Target, a DUF3848 domain-containing protein from Bacillota (possibly a single domain): MEEKYFLPVLEAKKQIAIKAISACNEYTSRFGLFLTPSEVNEIVRCQHETLKEMGRIELGQSIIPKLIYEFCDSQYVSQDNYVQILEEFQEMFYYFKNESLEDLSDDELISGMKKYFDNECQGSIERLRSTYLENMCKNSRYDYDLYGDMYEEYDEKDGGDFGEDV

Starting binder, an 81-residue minibinder: SHLSEESVKELEKVAIASYEKVSGQEPTISTRQESGEIIFRLKSDSGILVVLRIPVLPGETVAEISEEIVHEFDLVKEVFQ

A model of the two together, with the target as the first chain:
């Protein structure tokens, strides 16, 4: 009973998302970025499959426009990779939200993804995926020692060298 | 602007009731406000996570936001009408 009701809800949410994403073209055209109706439909279908796999139902406002507005001014986003960027980053967003147990807000996560993508990752999608996953998995806050686990992550830069004892 | 803690608690009660109506289960809830939105995250022991993002417009009342929450959860019932 409950499962058959999810399909109609998800379809209605697809149409709302299509409208919201299409509306972003008015703004992104200034950056040379435009999504055709076919591309918008593909992105929404991809998001729907991601949400289904992650066991998430999203109501109200879509996060896809937030990704669009945050990334459209990136020097590493062009018309050639625009759809790929959006599809991979929405998947990455939901993966990190699930893995972090929702520790970061939506805006914090998206902003962090943008900063890493443009800076540390130099526009590499694969590097962003591995960097964020690694940070989320290893970045448990441990405040027992002010020099402790935060500075042990710095030891990865130095970690090939053993200490004086060895 | 920002909703008061009392307004947020009132809205959480609406979201919890709405989730229970659809899922038949009592959820846990967490709430954030950011970028002119209020965001509710509701999850039951069965693992169904619902994330609801509602814009908070200047001058909007708790009653108006409550109606949006109920409307978002009632989409399934509109399909039968």
């Amino acid at each position: 009973m409950e499962e058959k009701y999810f399909l109609p809800v998800l379809e209605a949410k697809k149409q709302i998302a299509i409208k919201a994403i299409s509306a972003c073209n008015e703004y992104t055209s200034r950056f040379g970025l435009f999504l055709t109706p076919s591309e918008v439909n593909e992105i929404v279908r991809c998001q729907h499959e991601t949400l289904k796999e992650m066991g998430r139902i999203e109501l109200g406002q879509s996060i896809i426009p937030k990704l669009i507005y945050e990334f459209c001014d990136s020097q590493y986003v062009s018309q050639d990779n625009y759809v790929q960027i959006l599809e991979e980053f929405q998947e990455m967003f939901y993966y990190f939200k699930n893995e972090s147990l929702e520790d970061l807000s939506d805006d914090e996560l998206i902003s962090g993804m943008k900063k890493y993508f443009d800076n540390e990752c130099q526009g590499s999608i694969e590097r962003l995926r591995s960097t964020y996953l690694e940070n989320m998995c290893k970045n448990s806050r441990y405040d027992y020692d002010l020099y402790g686990d935060m500075y042990e992550e710095y030891d990865e830069k130095d970690g090939g060298d053993f200490g004086e004892d060895v | 602007s920002h909703l008061s803690e009392e307004s947020v608690k009132e809205l959480e009660k609406v979201a919890i009731a709405s989730y229970e109506k659809v899922s038949g289960q009592e959820p846990t809830i967490s709430t954030r406000q950011e970028s002119g939105e209020i965001i509710f995250r509701l999850k039951s022991d069965s693992g169904i996570l619902v994330v609801l993002r509602i814009p908070v417009l200047p001058g909007e009342t708790v009653a108006e936001i409550s109606e949006e929450i109920v409307h978002e959860f009632d989409l399934v019932k509109e399909v039968f009408q």

The binder's third strand pairs with the target's backbone at Ile57, Leu59 and Gln61. Its second helix helps cover target Leu59, while its first two strands face an acidic target stretch from Glu102 to Asp107. All structures and binding effects here are computed, with nothing measured experimentally. Every change is made to the binder and compared with the baseline, the best design so far.

Q: Can Glu34 to Tyr be regarded as beneficial for engaging the target?

A: No, it is predicted to be highly detrimental. Glu34 hydrogen-bonds to target Ser105 and the backbone of Asp106 and Asp107, whereas tyrosine only rests against Ser105. Binder Ser35 also loses its bond to Asp107. These bonds apparently outweigh the repulsion between neighbouring acids.

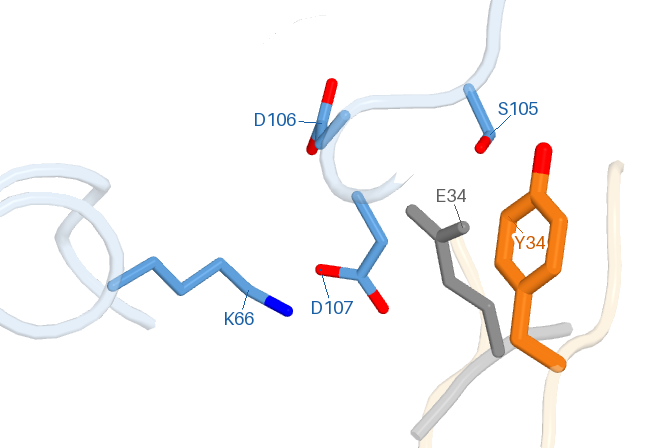
Glu34 to Tyr, with the old side chain gray, the new one orange, and target Lys66, Ser105, Asp106 and Asp107 blue. The close-ups each come from a single predicted structure, whose polar contacts are dashed; some don't hold up in repeat predictions, and the text doesn't count them.

Q: Do Glu34 to Gln, Arg41 to Asp and Glu72 to Tyr bring about stronger binding than the baseline's?

A: No, predicted binding weakens greatly. Gln34 makes no lasting contact, Asp41 turns a salt bridge with target Glu102 into a like-charge pairing, and Tyr72 drops the hydrogen bond to target Gly60. Any of these could contribute.

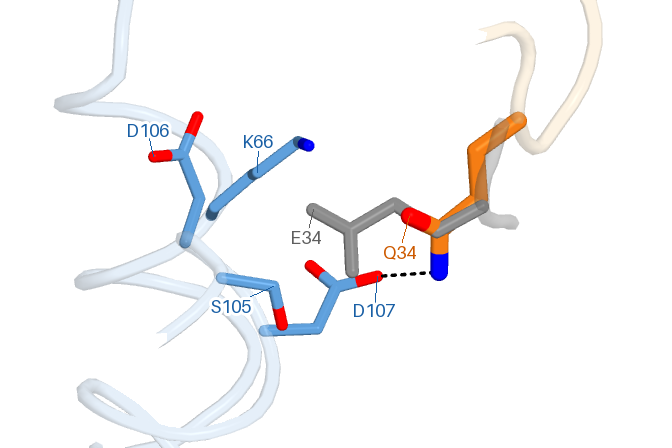
Glu34 to Gln, near target Ser105, Asp106 and Asp107.

Q: Do Ile48 to Leu, Leu49 to Thr and Arg53 to Glu weaken the interaction?

A: Yes, the modelled interaction is far weaker. The binder cannot be placed reliably, so its new contacts are unknown. Arg53 forms salt bridges with target Glu58 and Asp106, which would plausibly repel a glutamate.

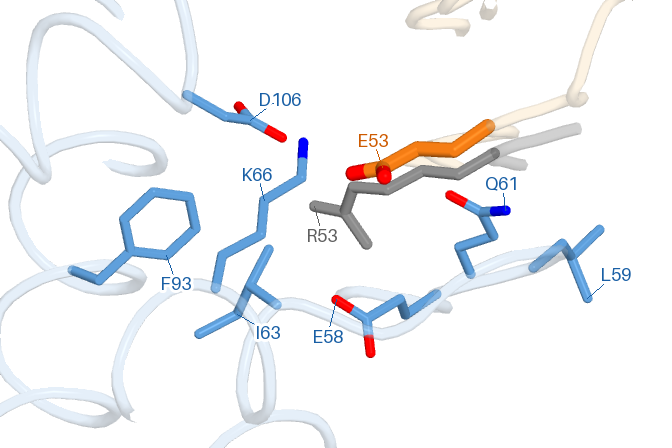
Arg53 to Glu, near target Glu58, Lys66 and Asp106.

Q: Which binds more tightly, the baseline or a design with Arg32 to His, Glu34 to Asp and Ser35 to Trp?

A: The baseline does, by prediction. His32 and Trp35 lose the hydrogen bonds those positions made. Asp34 finds a salt bridge with target Lys66 but gives up glutamate's hydrogen bonds, perhaps because it is one carbon shorter.

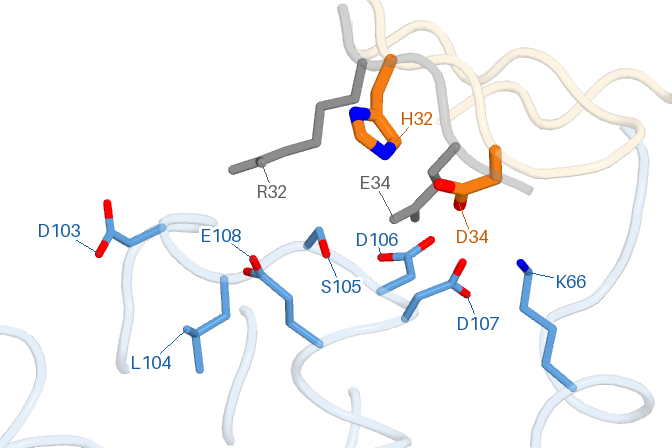
Glu34 to Asp and Arg32 to His, near target Lys66 and Asp103 through Glu108.

Q: Does a design with Leu49 to Asn, Glu72 to Ser and Val76 to Ala bind more tightly than the baseline?

A: No; computed binding is much weaker. Asn49 loses contact with target Arg56 and backbone pairing with Ile57, and Ser72 no longer bonds to target Gly60. Position 76 trades target Val9 for Leu59. The strand and helix both seem to loosen their hold.

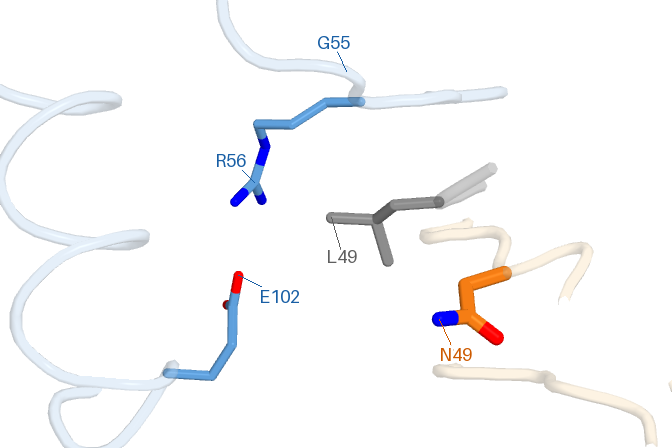
Leu49 to Asn, near target Gly55, Arg56 and Glu102.

Q: How do Arg32 to Trp, Glu72 to Arg and Phe73 to His affect binding?

A: Very unfavourably, in the prediction. Hydrogen bonds to the target backbone at Glu102, Asp103 and Gly60 disappear. Binder positions 73 and 50 also leave target Leu59, probably exposing more of that hydrophobic side chain.

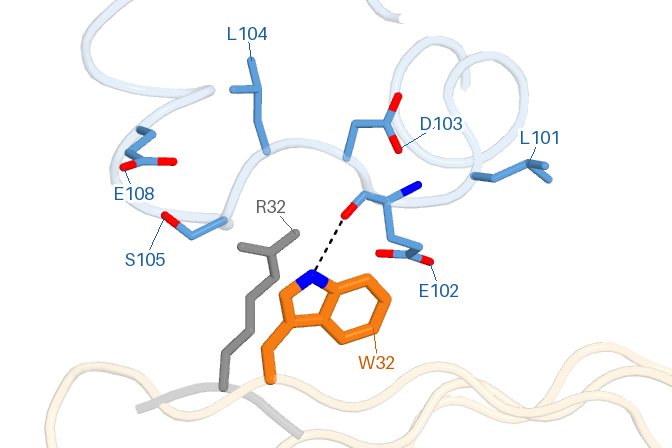
Arg32 to Trp, near target Glu102, Asp103 and Ser105.

Q: Can Val50 to Thr be regarded as beneficial?

A: Yes, it is predicted to be beneficial, and this design becomes the baseline. Valine touches target Leu59, while threonine, similarly branched but bearing a hydroxyl, also meets Ile57. Binder Leu49 moves from target Arg56 to Glu102. Thr50 shows no hydrogen bond to the target, so a better-seated strand may explain the gain.

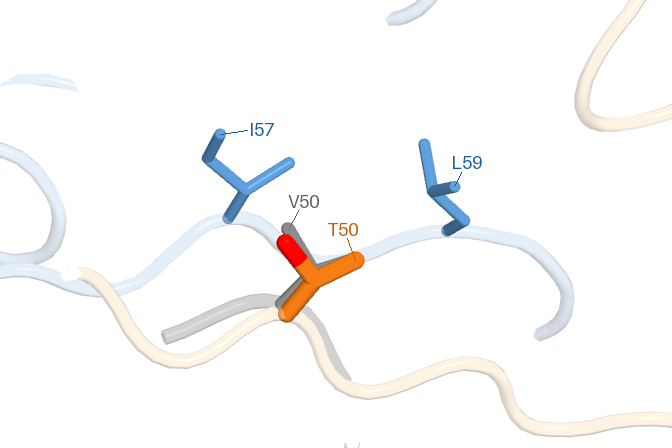
Val50 to Thr, near target Ile57 and Leu59.

Q: Do Ile48 to Val, Arg53 to Val and Glu72 to Phe bring about stronger binding?

A: No, predicted binding falls sharply, and no dependable bound arrangement emerges. The likely costs include Arg53's salt bridges and the one Glu72 makes with target Lys13 in this baseline, since hydrophobic replacements cannot form them.

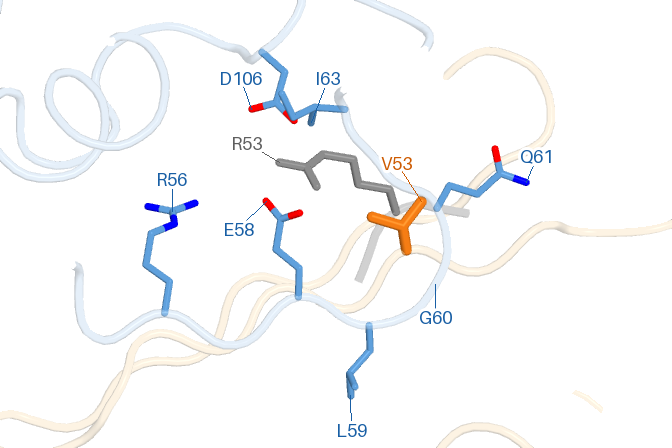
Arg53 to Val, near target Glu58, Gln61 and Asp106.

Q: Does Phe80 to Tyr weaken the interaction?

A: No, the modelled interaction is essentially unaffected, and Phe80 stays. Neither ring holds a persistent contact with the target here, so the added hydroxyl presumably has little to act on.

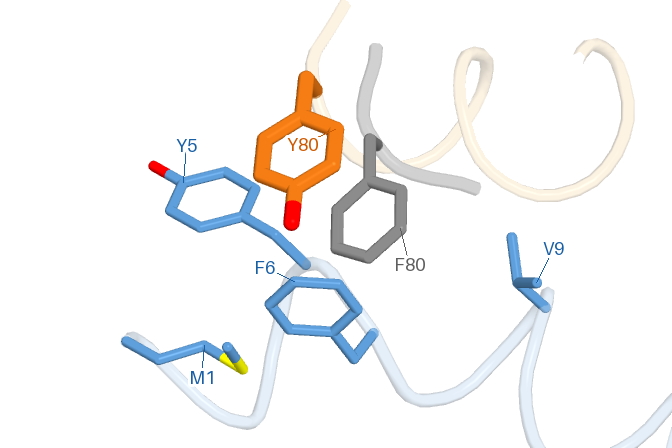
Phe80 to Tyr, with target Met1, Tyr5, Phe6 and Val9.

Q: Which binds more tightly, the Gly47 to Asn design or the baseline?

A: Neither; their predictions look equivalent, and Gly47 stays. With or without a side chain, this loop position only grazes target Gly55.

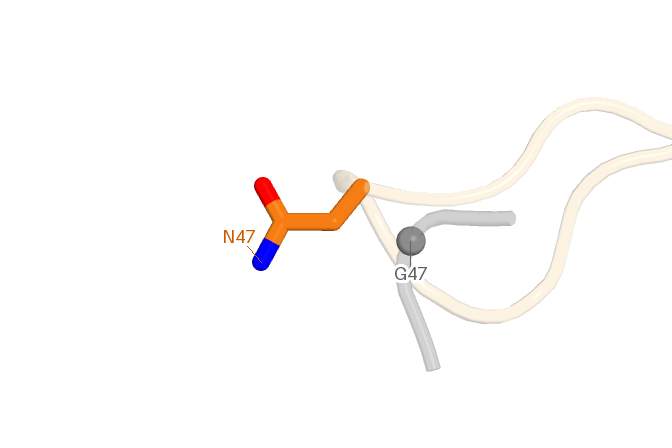
Gly47 to Asn, with no target residue close enough to draw.

Q: Does the Leu52 to Phe design bind more tightly than the baseline?

A: No, predicted binding is essentially unchanged, and Leu52 stays. The ring keeps leucine's contact with target Leu59 and adds Gly60, but binder Glu34 and Glu72 each lose some packing, which may cancel any gain.

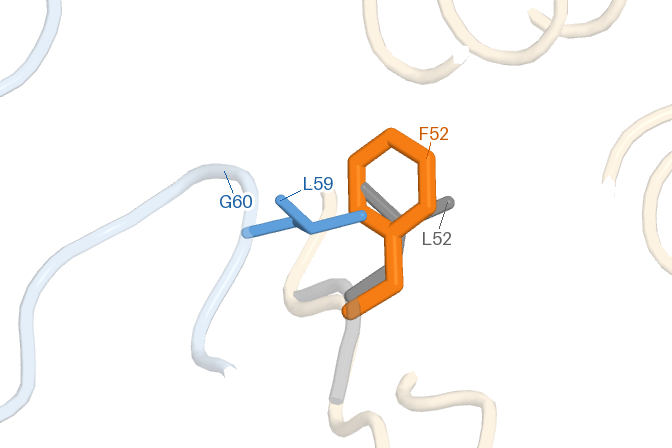
Leu52 to Phe, near target Leu59 and Gly60.

Q: What is the effect of Glu34 to Gln, Leu52 to Glu and Pro55 to Asn?

A: Unfavourable: computed binding suffers. Gln34 merely brushes target Ser105, losing the bonds to the Asp106 and Asp107 backbone. Positions 52 and 55 keep their contacts, although Glu52's charge may sit poorly against target Leu59.

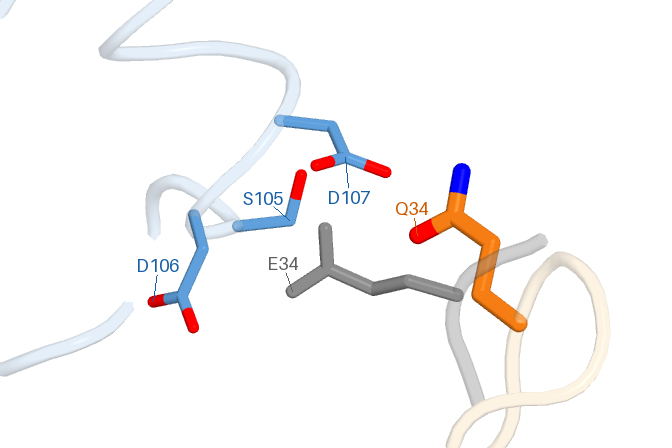
Glu34 to Gln, near target Ser105, Asp106 and Asp107.

Q: Can Ile48 to Gln, Arg53 to Thr and Val76 to Trp be regarded as beneficial?

A: No, they are predicted to be strongly detrimental. Thr53 preserves backbone pairing but loses the salt bridges to target Glu58 and Asp106. Gln48 still meets target Ile57, and Trp76 spreads across target Val9, Lys13 and Leu59, apparently without compensating.

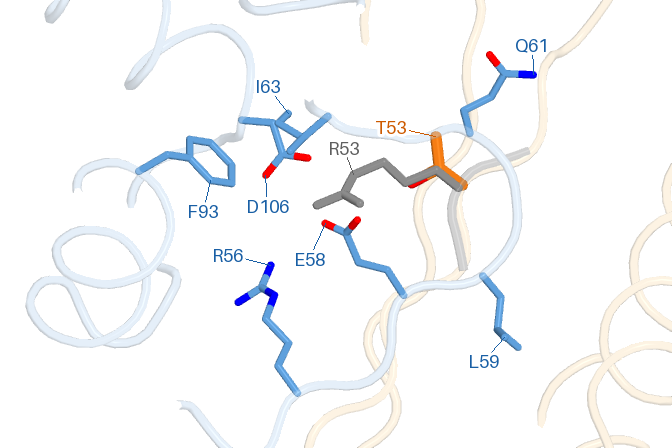
Arg53 to Thr, near target Glu58, Ile63 and Asp106.

Q: Do Arg32 to Ser, Glu37 to Leu and Asp74 to Asn bring about stronger binding?

A: Yes, stronger binding is predicted, and all three join Thr50 in the baseline. Leu37 lies against target Gln61, giving up a salt bridge with Lys66 but removing a like charge near Asp106. Ser32 loses arginine's hydrogen bonds, and position 74 has no stable contact either way. Reduced repulsion may help, but no single change can be credited.

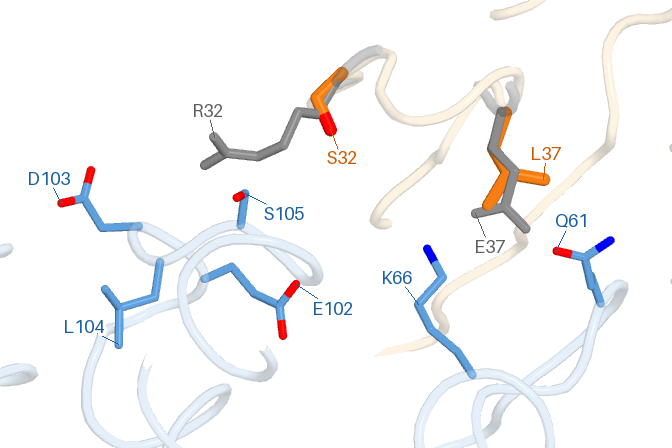
Arg32 to Ser and Glu37 to Leu, near target Gln61, Lys66, Glu102 and Asp103.

Q: Do Leu49 to Ile, Arg53 to His and Val76 to Phe weaken the interaction?

A: Yes, the modelled interaction weakens severely, and the binder shifts. His53 lacks arginine's salt bridges, Ile49 loses backbone pairing with target Gly55 and Ile57, and Phe76 leaves target Lys13 and Leu59 for Lys52 and Ile57. The paired strands seem to come partly undone.

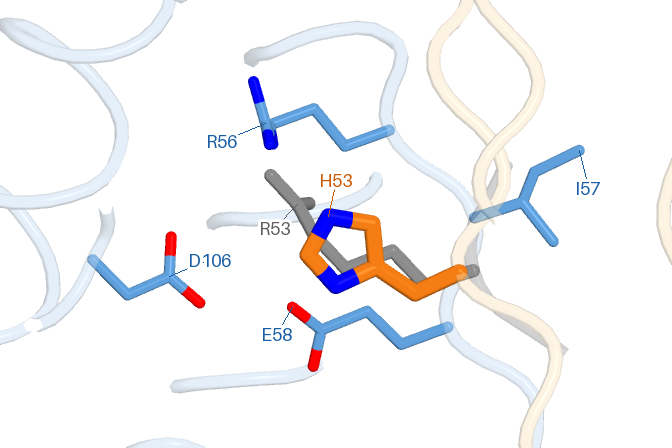
Arg53 to His, with the old binder laid onto the new pose, near target Glu58 and Asp106.

Q: Which binds more tightly, the Leu75 to His design or the baseline?

A: Neither; they are predicted to be about equal, and Leu75 stays. The position appears peripheral, with leucine skimming target Leu10 and histidine skimming Lys13.

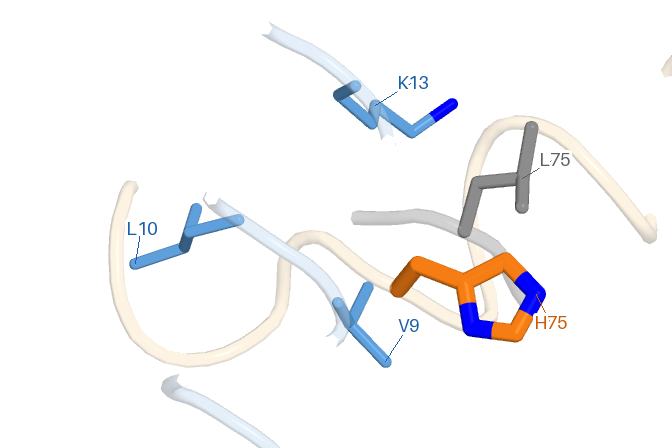
Leu75 to His, near target Val9, Leu10 and Lys13.

Q: Does a design with Ser35 to Tyr, Glu78 to Ile and Val79 to Tyr bind more tightly than the baseline?

A: No, computed binding is essentially unchanged, and the baseline stands. Ile78 gains contact with target Ile57, which Tyr79 leaves for target Phe6 and Pro8. Tyr35 loses the hydrogen bond to target Asp107, so gains and losses may balance.

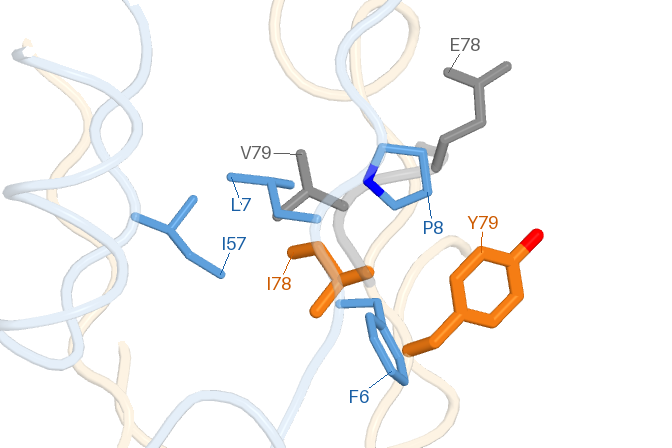
Val79 to Tyr and Glu78 to Ile, with the old binder laid onto the new pose, near target Phe6, Pro8 and Ile57.

The best design carries Val50 to Thr, Arg32 to Ser, Glu37 to Leu and Asp74 to Asn. It is predicted to bind far better than the starting binder, with a confidently modelled interface.

Final binder: SHLSEESVKELEKVAIASYEKVSGQEPTISTSQESGLIIFRLKSDSGILTVLRIPVLPGETVAEISEEIVHEFNLVKEVFQ

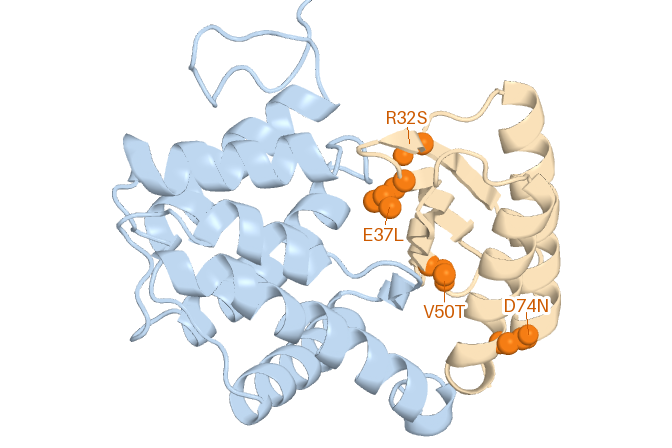
The final complex, with the target pale blue, the binder pale orange and the changed side chains as orange spheres.

The predictions favour a binder whose residues 49 to 53 pair with the target backbone from Gly55 to Gln61. Threonine is preferred to valine at 50, and target Leu59 is further covered by hydrophobic binder residues: Leu or Phe at 52, Phe73 and Val76.

Around this core, they favour binder Glu34 for the target backbone at Asp106 and Asp107, Arg53 for target Glu58 and Asp106, Arg41 for target Glu102, and Glu72 for target Lys13 and Gly60. Of these binder residues, only Glu34 is changed alone, so the others rest on weaker evidence. Ser32, Leu37 and Asn74 are favoured as a set.

The predictions argue against replacing those charged anchors, disrupting strand pairing or uncovering target Leu59. The changes tried at binder positions 47, 75 and 80 are tolerated but bring no predicted gain.